Engineer: The target is an HK97 gp10 family phage protein from Nitrospirota, possibly just one domain of it: MTAITEFLRRQKETDSPHRRAQRQKEWLDAVEGLLGHIRSWLVEAQREKLIKIHPDKIKITEENLGTYTAPSLVLTAAGKTVKVKPIGSTIIGADGRVDMESANGTFMFLYIADQHKWVHGIGKQPAEFPDLTENLFTDLLKRSLA

The starting antibody Fv is: VH: QVQLQESGPGLVAPSQSLSITCTVSGFDETEDTDNWVRQPPGKGLEWLGMIRWFGSSNYNSALKSRLSISKDNSKSQVFLKMNSLHTDDTARYYCARWDLPVKFYWGQGTTLTVSS VL: DIVLTQSPASLSASVGETVTITCRASGNLNRFIAWYQQKQGKSPQLLVYSTKFLADGVPSRFSGSGSGTQYSLKINSLQPEDFGSYYCQHYLSTSGTFGGGTKLEIK

Co-folded model of the target and the binder:
Amino acid sequence: MTAITEFLRRQKETDSPHRRAQRQKEWLDAVEGLLGHIRSWLVEAQREKLIKIHPDKIKITEENLGTYTAPSLVLTAAGKTVKVKPIGSTIIGADGRVDMESANGTFMFLYIADQHKWVHGIGKQPAEFPDLTENLFTDLLKRSLA
Amino acid sequence: QVQLQESGPGLVAPSQSLSITCTVSGFDETEDTDNWVRQPPGKGLEWLGMIRWFGSSNYNSALKSRLSISKDNSKSQVFLKMNSLHTDDTARYYCARWDLPVKFYWGQGTTLTVSS
Amino acid sequence: DIVLTQSPASLSASVGETVTITCRASGNLNRFIAWYQQKQGKSPQLLVYSTKFLADGVPSRFSGSGSGTQYSLKINSLQPEDFGSYYCQHYLSTSGTFGGGTKLEIK
């Protein structure tokens, strides 16, 4: 059995309909996890009616996953709107991307599947990307609402 | 106001299958996760599994070979199916909707007795 | 799977006392823990979510705290209606695991 034959067999197995469905499930679970963290971080502000959190849906089309619906959030405060939107799972250098969009610009969040974590995509090297923490999210949200 | 109501067979013989329906009413526009939990008489709560509004499901690893959770969003219904019942599957079965934005709704539960 | 170890399994206390129930996890919960009260014959009732936030209508004598793998529910100045069973729950994205429960009884 040649090494090229083993490699080509594995590629064919990883591109099956079953494997694509599993990747989609993992991606959507990661997105829901991120949105859950954001909601948890904003619970007090929401209870005080300082921010409204509106769950929403977005359609995404990806070559490896087709067209599917993913969860998103719309945040409104002080007459301003911030949208937290999944972009896709087929991202160079990461296992998924979610953008936080506002009139003041866009902040990129990247999923690192092997570490089960989200980072803020800023700078030129992945090693420079800080973990998306409550403090960092708070700073980015303040800048989005400025 | 969200309300959840379980309906099931009440009594089932061993080795047969369980089918319980959770009907959700009065919900708002939020997209939530639906869960199944059971409680044997005199014992604690056991999570069985969940299904998200987009169809992804996860199960208690000890029970996953016997469980299937599905939903029909057009009817606002969530279904629990469990195969190969044993007498120790006797419990009160709850459906619950808990997730974001921190919604925690429980049905009143329905009792399943597995007995010959 | 995350395992929640709840202690004590049972607790006797008098009205007016302060009690603490603990929940230890086999892995980091990232503050996604809820606490429930269950009266005999009733569905569980949410007390606390996200570690420390009280559900609507829950008296301020209840409080939750913790981080990482260690979490607590504290009940100040117990009232007669506080006796019953208490459960912690981890409810993050892929599971909804419960602790084994604590039965709080009147002394």

H: and L: mark its heavy and light chains, each numbered sequentially, and unprefixed residues are the target's. Where does it sit?

Analyst: On a largely helical surface spanning Lys25 to Arg47, plus Glu134 and strand residues around Lys57 and Pro71. CDR-H2 meets Asp29, Glu32 and the strands, CDR-H3 reaches Arg39, and the light chain covers His37 to Arg47 and Glu134. Every structure and outcome here is computed, not measured in an assay.

Engineer: Could H:Phe54 to Leu with H:Ser56 to Asn weaken the interaction?

Analyst: Unlikely; predicted binding strengthens, so both mutations carry forward. In CDR-H2, H:Phe54 lay against Leu28, whereas leucine settles against Lys57, Thr69 and Pro71. H:Asn56 preserves the hydrogen bond to Asp29, and H:Asn58 now bonds there too. Either mutation could be responsible.

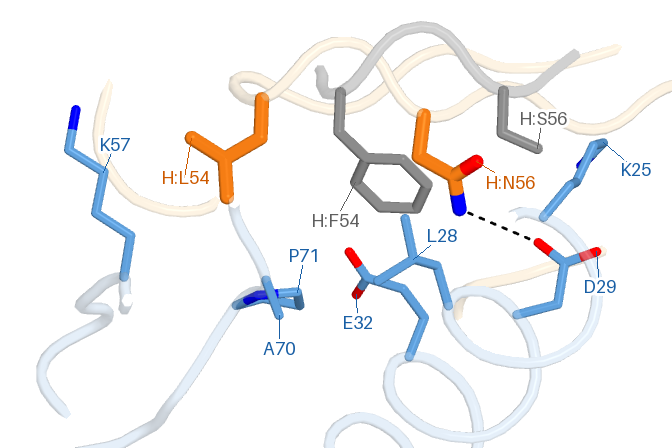
H:Phe54 to Leu and H:Ser56 to Asn near Leu28, Asp29, Lys57 and Pro71, with old side chains gray, new ones orange and target residues blue. Throughout, dashed lines are the polar contacts of just the one model drawn; some don't hold up in repeat predictions, and the text doesn't count them.

Engineer: Does H:Arg52 to Glu with H:Asn56 to Pro leave binding intact?

Analyst: No, predicted binding is severely impaired, with no reliable placement of the antibody. Glutamate would repel Glu32, arginine's salt-bridge partner, and proline cannot donate a hydrogen bond to Asp29.

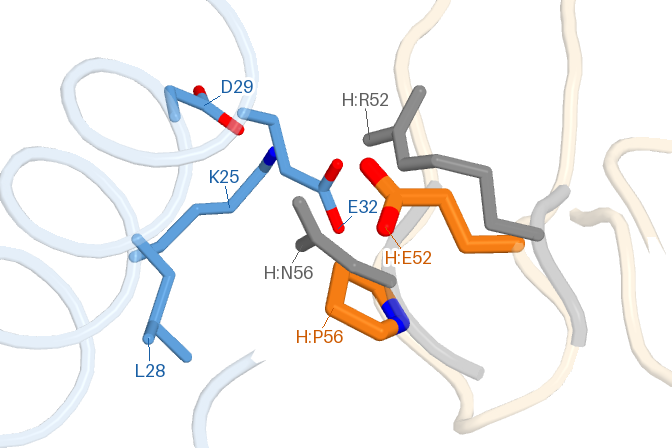
H:Arg52 to Glu and H:Asn56 to Pro, overlaid on the earlier pose near Asp29 and Glu32.

Engineer: Does H:Asn58 to Lys with L:Leu92 to Thr undermine the best design so far?

Analyst: Yes, badly, in the prediction, and the pose becomes uncertain. H:Asn58 bonded to Asp29, while L:Leu92 in CDR-L3 grazed His37. Lysine might suit an aspartate, but nearby Lys25 could repel it.

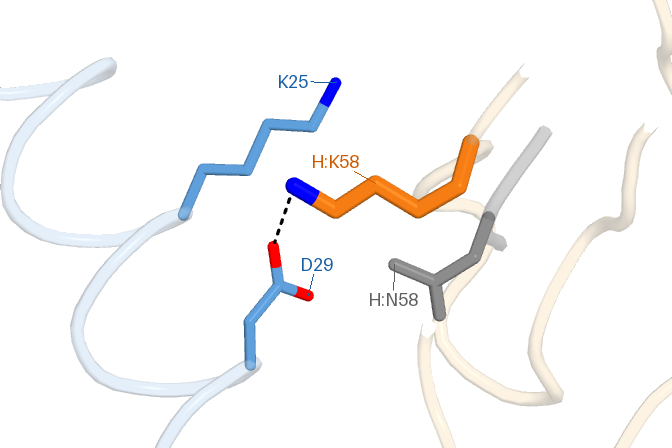
H:Asn58 to Lys beside Lys25 and Asp29.

Engineer: What's L:Phe32 to Tyr with L:Phe53 to Asp likely to do to binding?

Analyst: Likely diminish it greatly; no dependable pose emerges. L:Phe32 in CDR-L1 rested on His37 and Ser40, and L:Phe53 in CDR-L2 on Val43, Glu44 and Arg47. The added hydroxyl may not fit, or aspartate may repel Glu44.

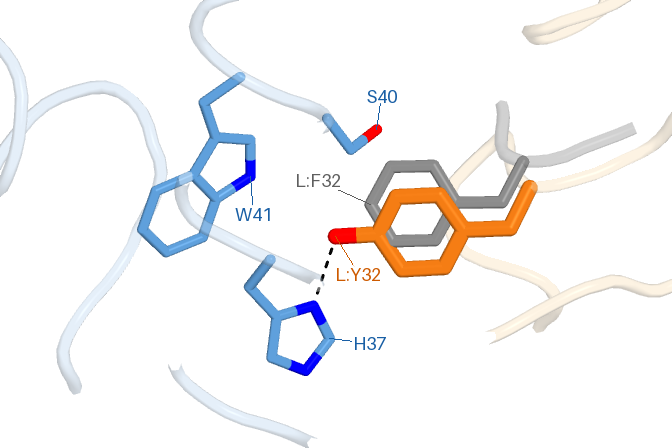
L:Phe32 to Tyr beside His37, Ser40 and Trp41.

Engineer: How do H:Leu100 to Tyr and L:Phe53 to Leu together affect the bound state?

Analyst: The modelled bound state is stabilised, and both carry forward. H:Leu100 in CDR-H3 brushed Arg39; tyrosine brushes Ser40 and Val43. L:Leu53 retains only Glu44, but L:Phe32 gains Trp41 and the L:Leu54 backbone bonds to Arg47. Perhaps the smaller side chain lets the light chain settle, though neither mutation is isolated.

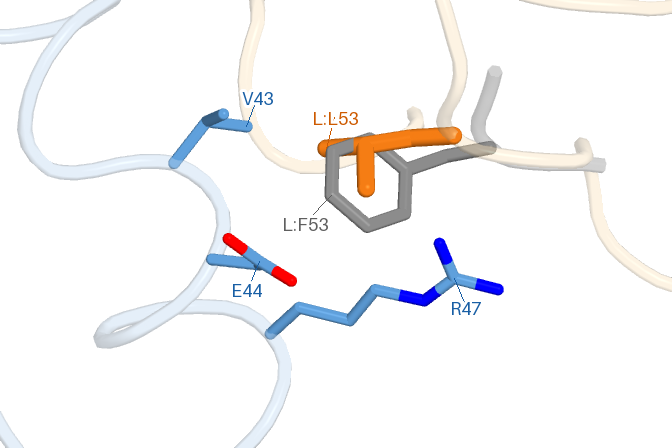
L:Phe53 to Leu near Val43, Glu44 and Arg47.

Engineer: Characterise the effect of L:Ser50 to Tyr with L:Leu53 to Phe.

Analyst: Very unfavourable: predicted binding suffers, and no trustworthy pose remains. Serine only skimmed Val43, and leucine lay against Glu44. Adding both rings may overcrowd CDR-L2 against the helix.

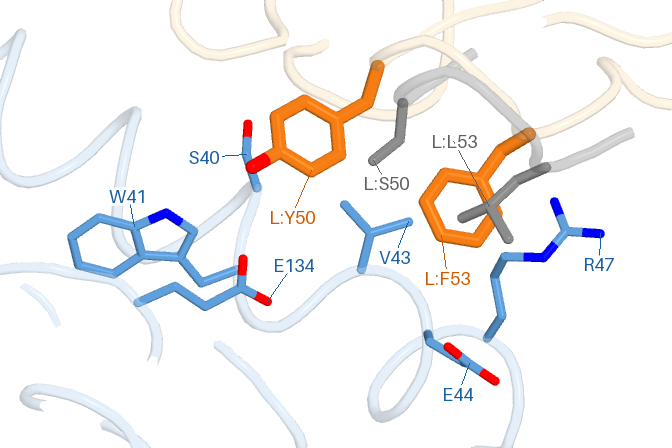
L:Ser50 to Tyr and L:Leu53 to Phe near Ser40, Val43 and Glu44.

Engineer: Could H:Arg52 to Ala with L:Asn30 to Ser weaken the interaction?

Analyst: Yes, it likely weakens it sharply, leaving the pose unresolved. Alanine cannot form the salt bridge to Glu32. That seems the likelier cause, since L:Asn30 hardly met His37, but the mutations are not separated.

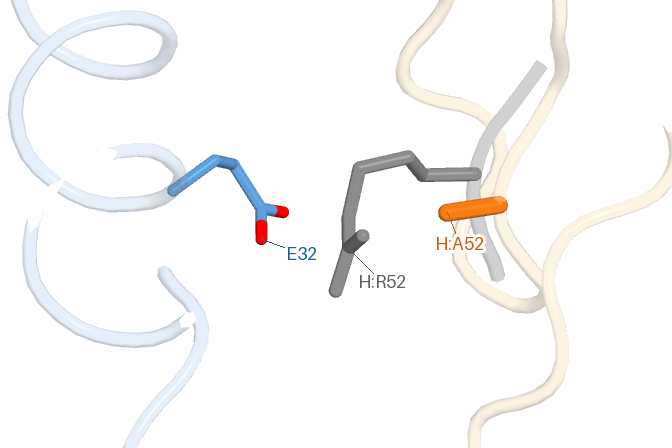
H:Arg52 to Ala, overlaid on the earlier pose beside Glu32.

Engineer: Does H:Glu31 to Met with L:Asp56 to Ser leave binding intact?

Analyst: No, it is predicted to impair binding. In CDR-H1, methionine keeps glutamate's contact with Pro55 but loses its salt bridge to Arg39. Serine gives up a faint contact with Arg47. Both remove negative charge near target arginines, which may explain the decline.

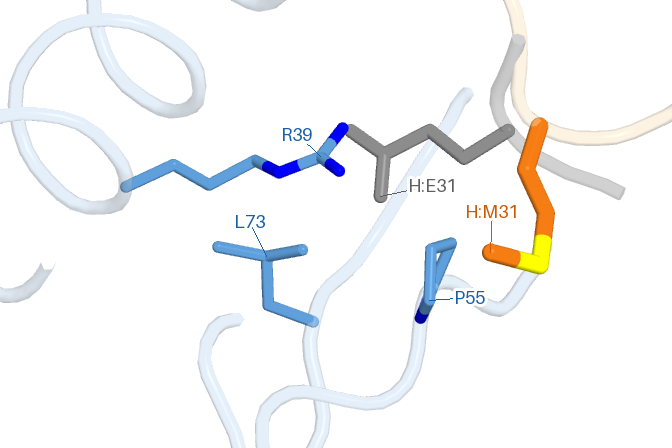
H:Glu31 to Met near Arg39, Pro55 and Leu73.

Engineer: Does L:Leu92 to Ser undermine the best design so far?

Analyst: Yes, the prediction is worse. Leucine's light touch on His37 disappears, and L:Phe32 loses Trp41, although H:Leu54 gains Thr69 and Ala70. Leucine's nonpolar bulk may help support this patch.

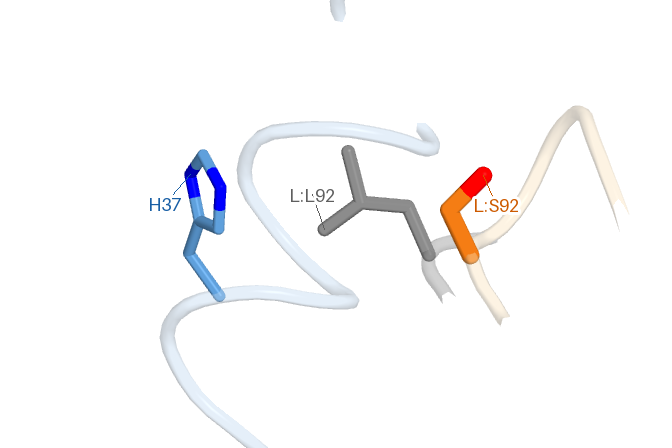
L:Leu92 to Ser beside His37.

Engineer: What's H:Asn58 to Gly likely to do to binding?

Analyst: Likely diminish it. The hydrogen bond to Asp29 goes, and H:Trp53 loses contact with the target's Asp56. As a lone mutation, it suggests the amide matters, though glycine may also loosen the loop.

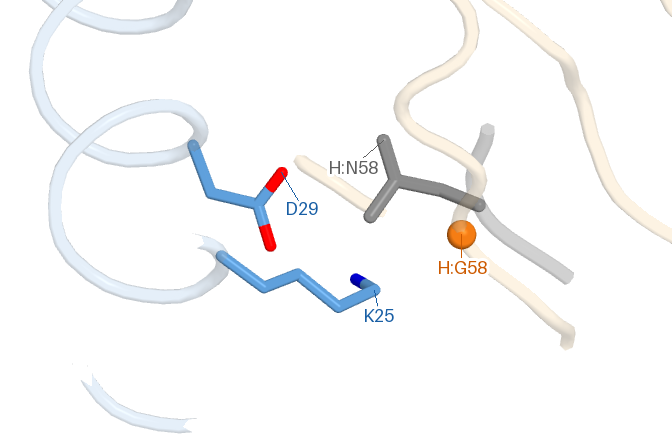
H:Asn58 to Gly beside Lys25 and Asp29.

Engineer: How would you characterise the impact of H:Val102 to Phe on the bound state?

Analyst: It is predicted to be stabilised, so this variant becomes the best design so far. Valine in CDR-H3 scarcely reached Arg47. Phenylalanine lies against Gln46, and neighbouring H:Pro101 gains packing with Arg47. The larger ring appears to cover surface that valine could not.

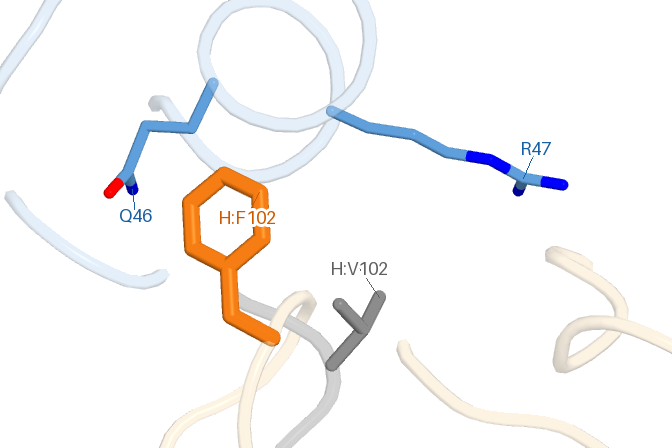
H:Val102 to Phe near Gln46 and Arg47.

Engineer: Characterise the effect of L:Ser50 to Tyr alone.

Analyst: Strongly unfavourable: predicted binding suffers. Where serine skimmed Val43, tyrosine presses against Ser40 and Val43 and hydrogen-bonds to Glu134. Yet H:Trp53 loses the target's Asp56, and L:Leu92 loses His37. The ring may earn its local contacts by displacing the rest of the antibody.

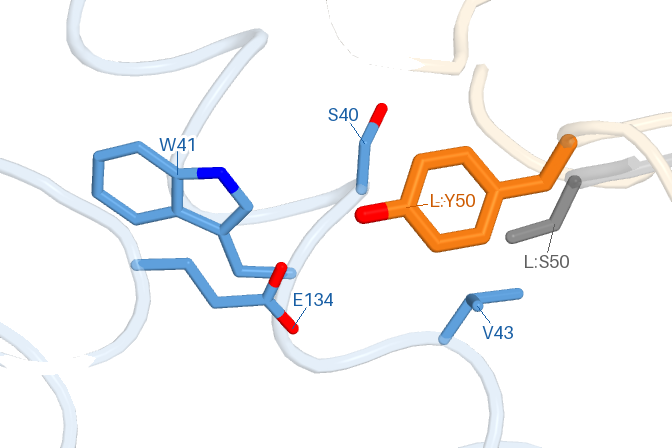
L:Ser50 to Tyr among Ser40, Trp41, Val43 and Glu134.

Engineer: Could H:Tyr100 to Asn with L:Leu53 to Glu weaken the interaction?

Analyst: Yes, it likely weakens it greatly. Asparagine trades a slight contact with Val43 for one with Arg39, and glutamate trades packing against Glu44 for a salt bridge to Arg47. Meanwhile H:Asp99 loses its salt bridge to Arg39, and H:Pro101 leaves Arg47. The new charge pair apparently cannot offset a disturbed CDR-H3.

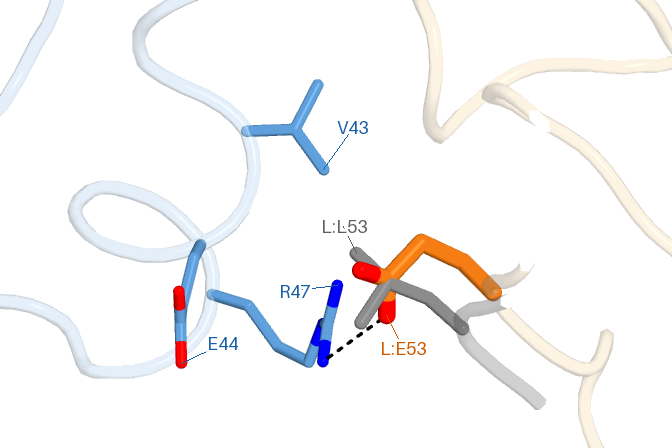
L:Leu53 to Glu near Val43, Glu44 and Arg47.

Engineer: Does H:Ser57 to Thr with L:Ser50 to Tyr leave binding intact?

Analyst: No, predicted binding is impaired, though less than with tyrosine alone. Threonine preserves the backbone hydrogen bond to Lys25, and tyrosine meets Ser40. H:Asp99 loses Arg39, while H:Pro101 loses Gln46 and Arg47. The contacts don't explain the milder penalty.

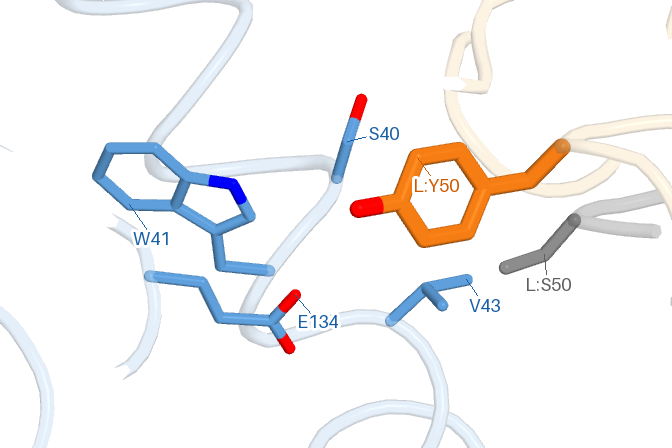
L:Ser50 to Tyr near Ser40, Trp41, Val43 and Glu134.

Engineer: Does L:Arg31 to Ala with L:Ser93 to Asp undermine the best design so far?

Analyst: Yes, the predicted loss is large, and the docking becomes unreliable. Alanine removes the salt bridge to Glu134. L:Ser93 bonded to the backbone of Glu32 and Gly33, where aspartate would be a poor donor and bring like charges together.

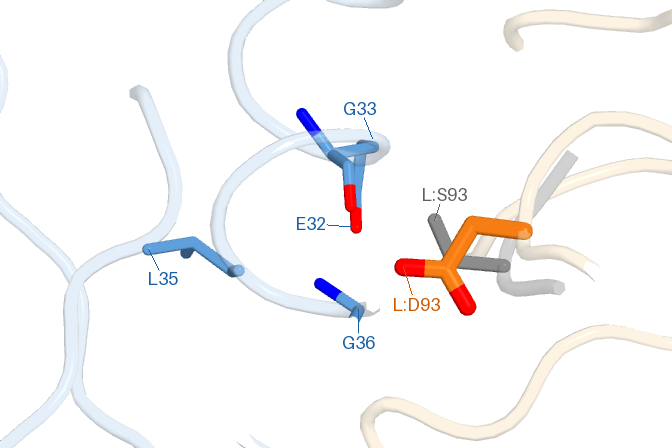
L:Ser93 to Asp near Glu32, Gly33, Leu35 and Gly36.

Engineer: What's H:Arg52 to Lys with H:Ser57 to Thr likely to do to binding?

Analyst: Likely little, and neither is kept. Lysine maintains the salt bridge to Glu32, and threonine the backbone bond to Lys25. H:Asn56 gains a bond to Glu32, while H:Asp99 and H:Pro101 lose contacts. Together with the glutamate and alanine variants, this suggests H:52 needs positive charge.

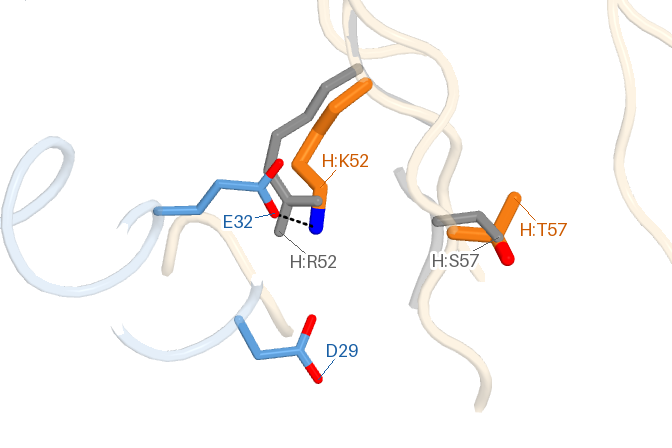
H:Arg52 to Lys and H:Ser57 to Thr near Asp29 and Glu32.

Engineer: How does L:Arg31 to Lys affect the bound state?

Analyst: Its predicted stability is about the same, and arginine stays. Lysine makes no lasting contact, so the Glu134 salt bridge goes, while L:Asp56 gains one with Arg47. The Glu134 pairing therefore looks dispensable, at least with this possible compensation.

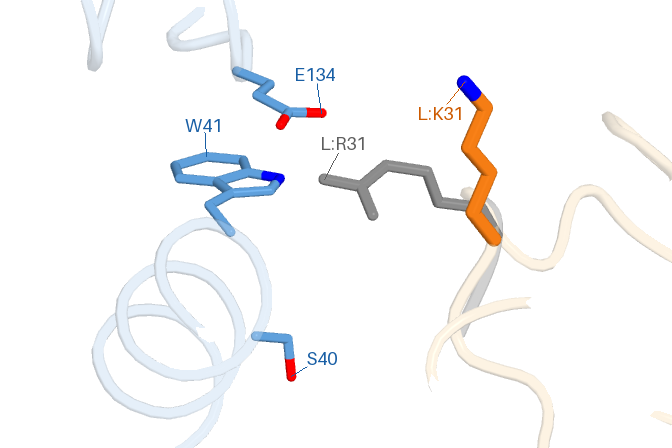
L:Arg31 to Lys near Ser40, Trp41 and Glu134.

Engineer: Which design is best overall?

Analyst: The one carrying H:Leu54, H:Asn56, H:Tyr100, H:Phe102 and L:Leu53. It is predicted to bind far better than the start, with moderate confidence in the interface: VH: QVQLQESGPGLVAPSQSLSITCTVSGFDETEDTDNWVRQPPGKGLEWLGMIRWLGNSNYNSALKSRLSISKDNSKSQVFLKMNSLHTDDTARYYCARWDYPFKFYWGQGTTLTVSS VL: DIVLTQSPASLSASVGETVTITCRASGNLNRFIAWYQQKQGKSPQLLVYSTKLLADGVPSRFSGSGSGTQYSLKINSLQPEDFGSYYCQHYLSTSGTFGGGTKLEIK

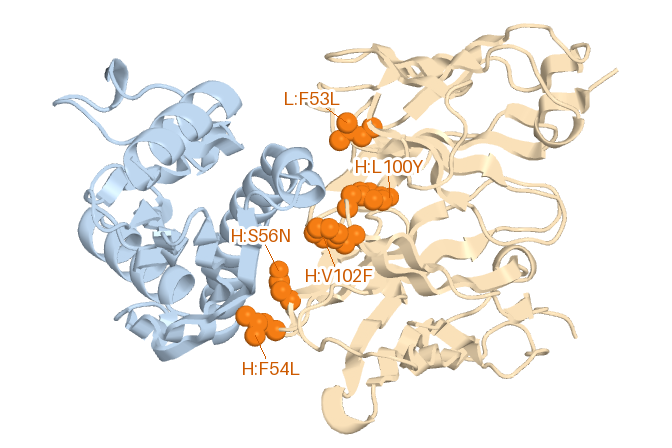
The final complex, with the target pale blue, the binder pale orange and side chains that differ from the start as orange spheres.

Engineer: What does this target want from a binder?

Analyst: At Asp29 and Glu32, the predictions favour a positive side chain at H:52 and hydrogen-bond donors at H:56, H:58 and L:93. Beside them, H:Trp53 and H:Leu54 cover the strands. Arg39 suits acidic partners such as H:Asp99 and H:Glu31.

Along the helix, they favour mostly nonpolar packing: L:Phe32 and L:Leu92 at His37, L:Leu53 at Glu44, and H:Pro101 and H:Phe102 around Gln46, with framework L:Tyr49 bonding to Arg47. The clearest single-mutation lessons are to put a ring at H:102, keep L:50 small, and avoid shrinking H:Asn58 or L:Leu92. Paired mutations also argue, less conclusively, against acids at H:52, L:53 and L:93, all near target glutamates.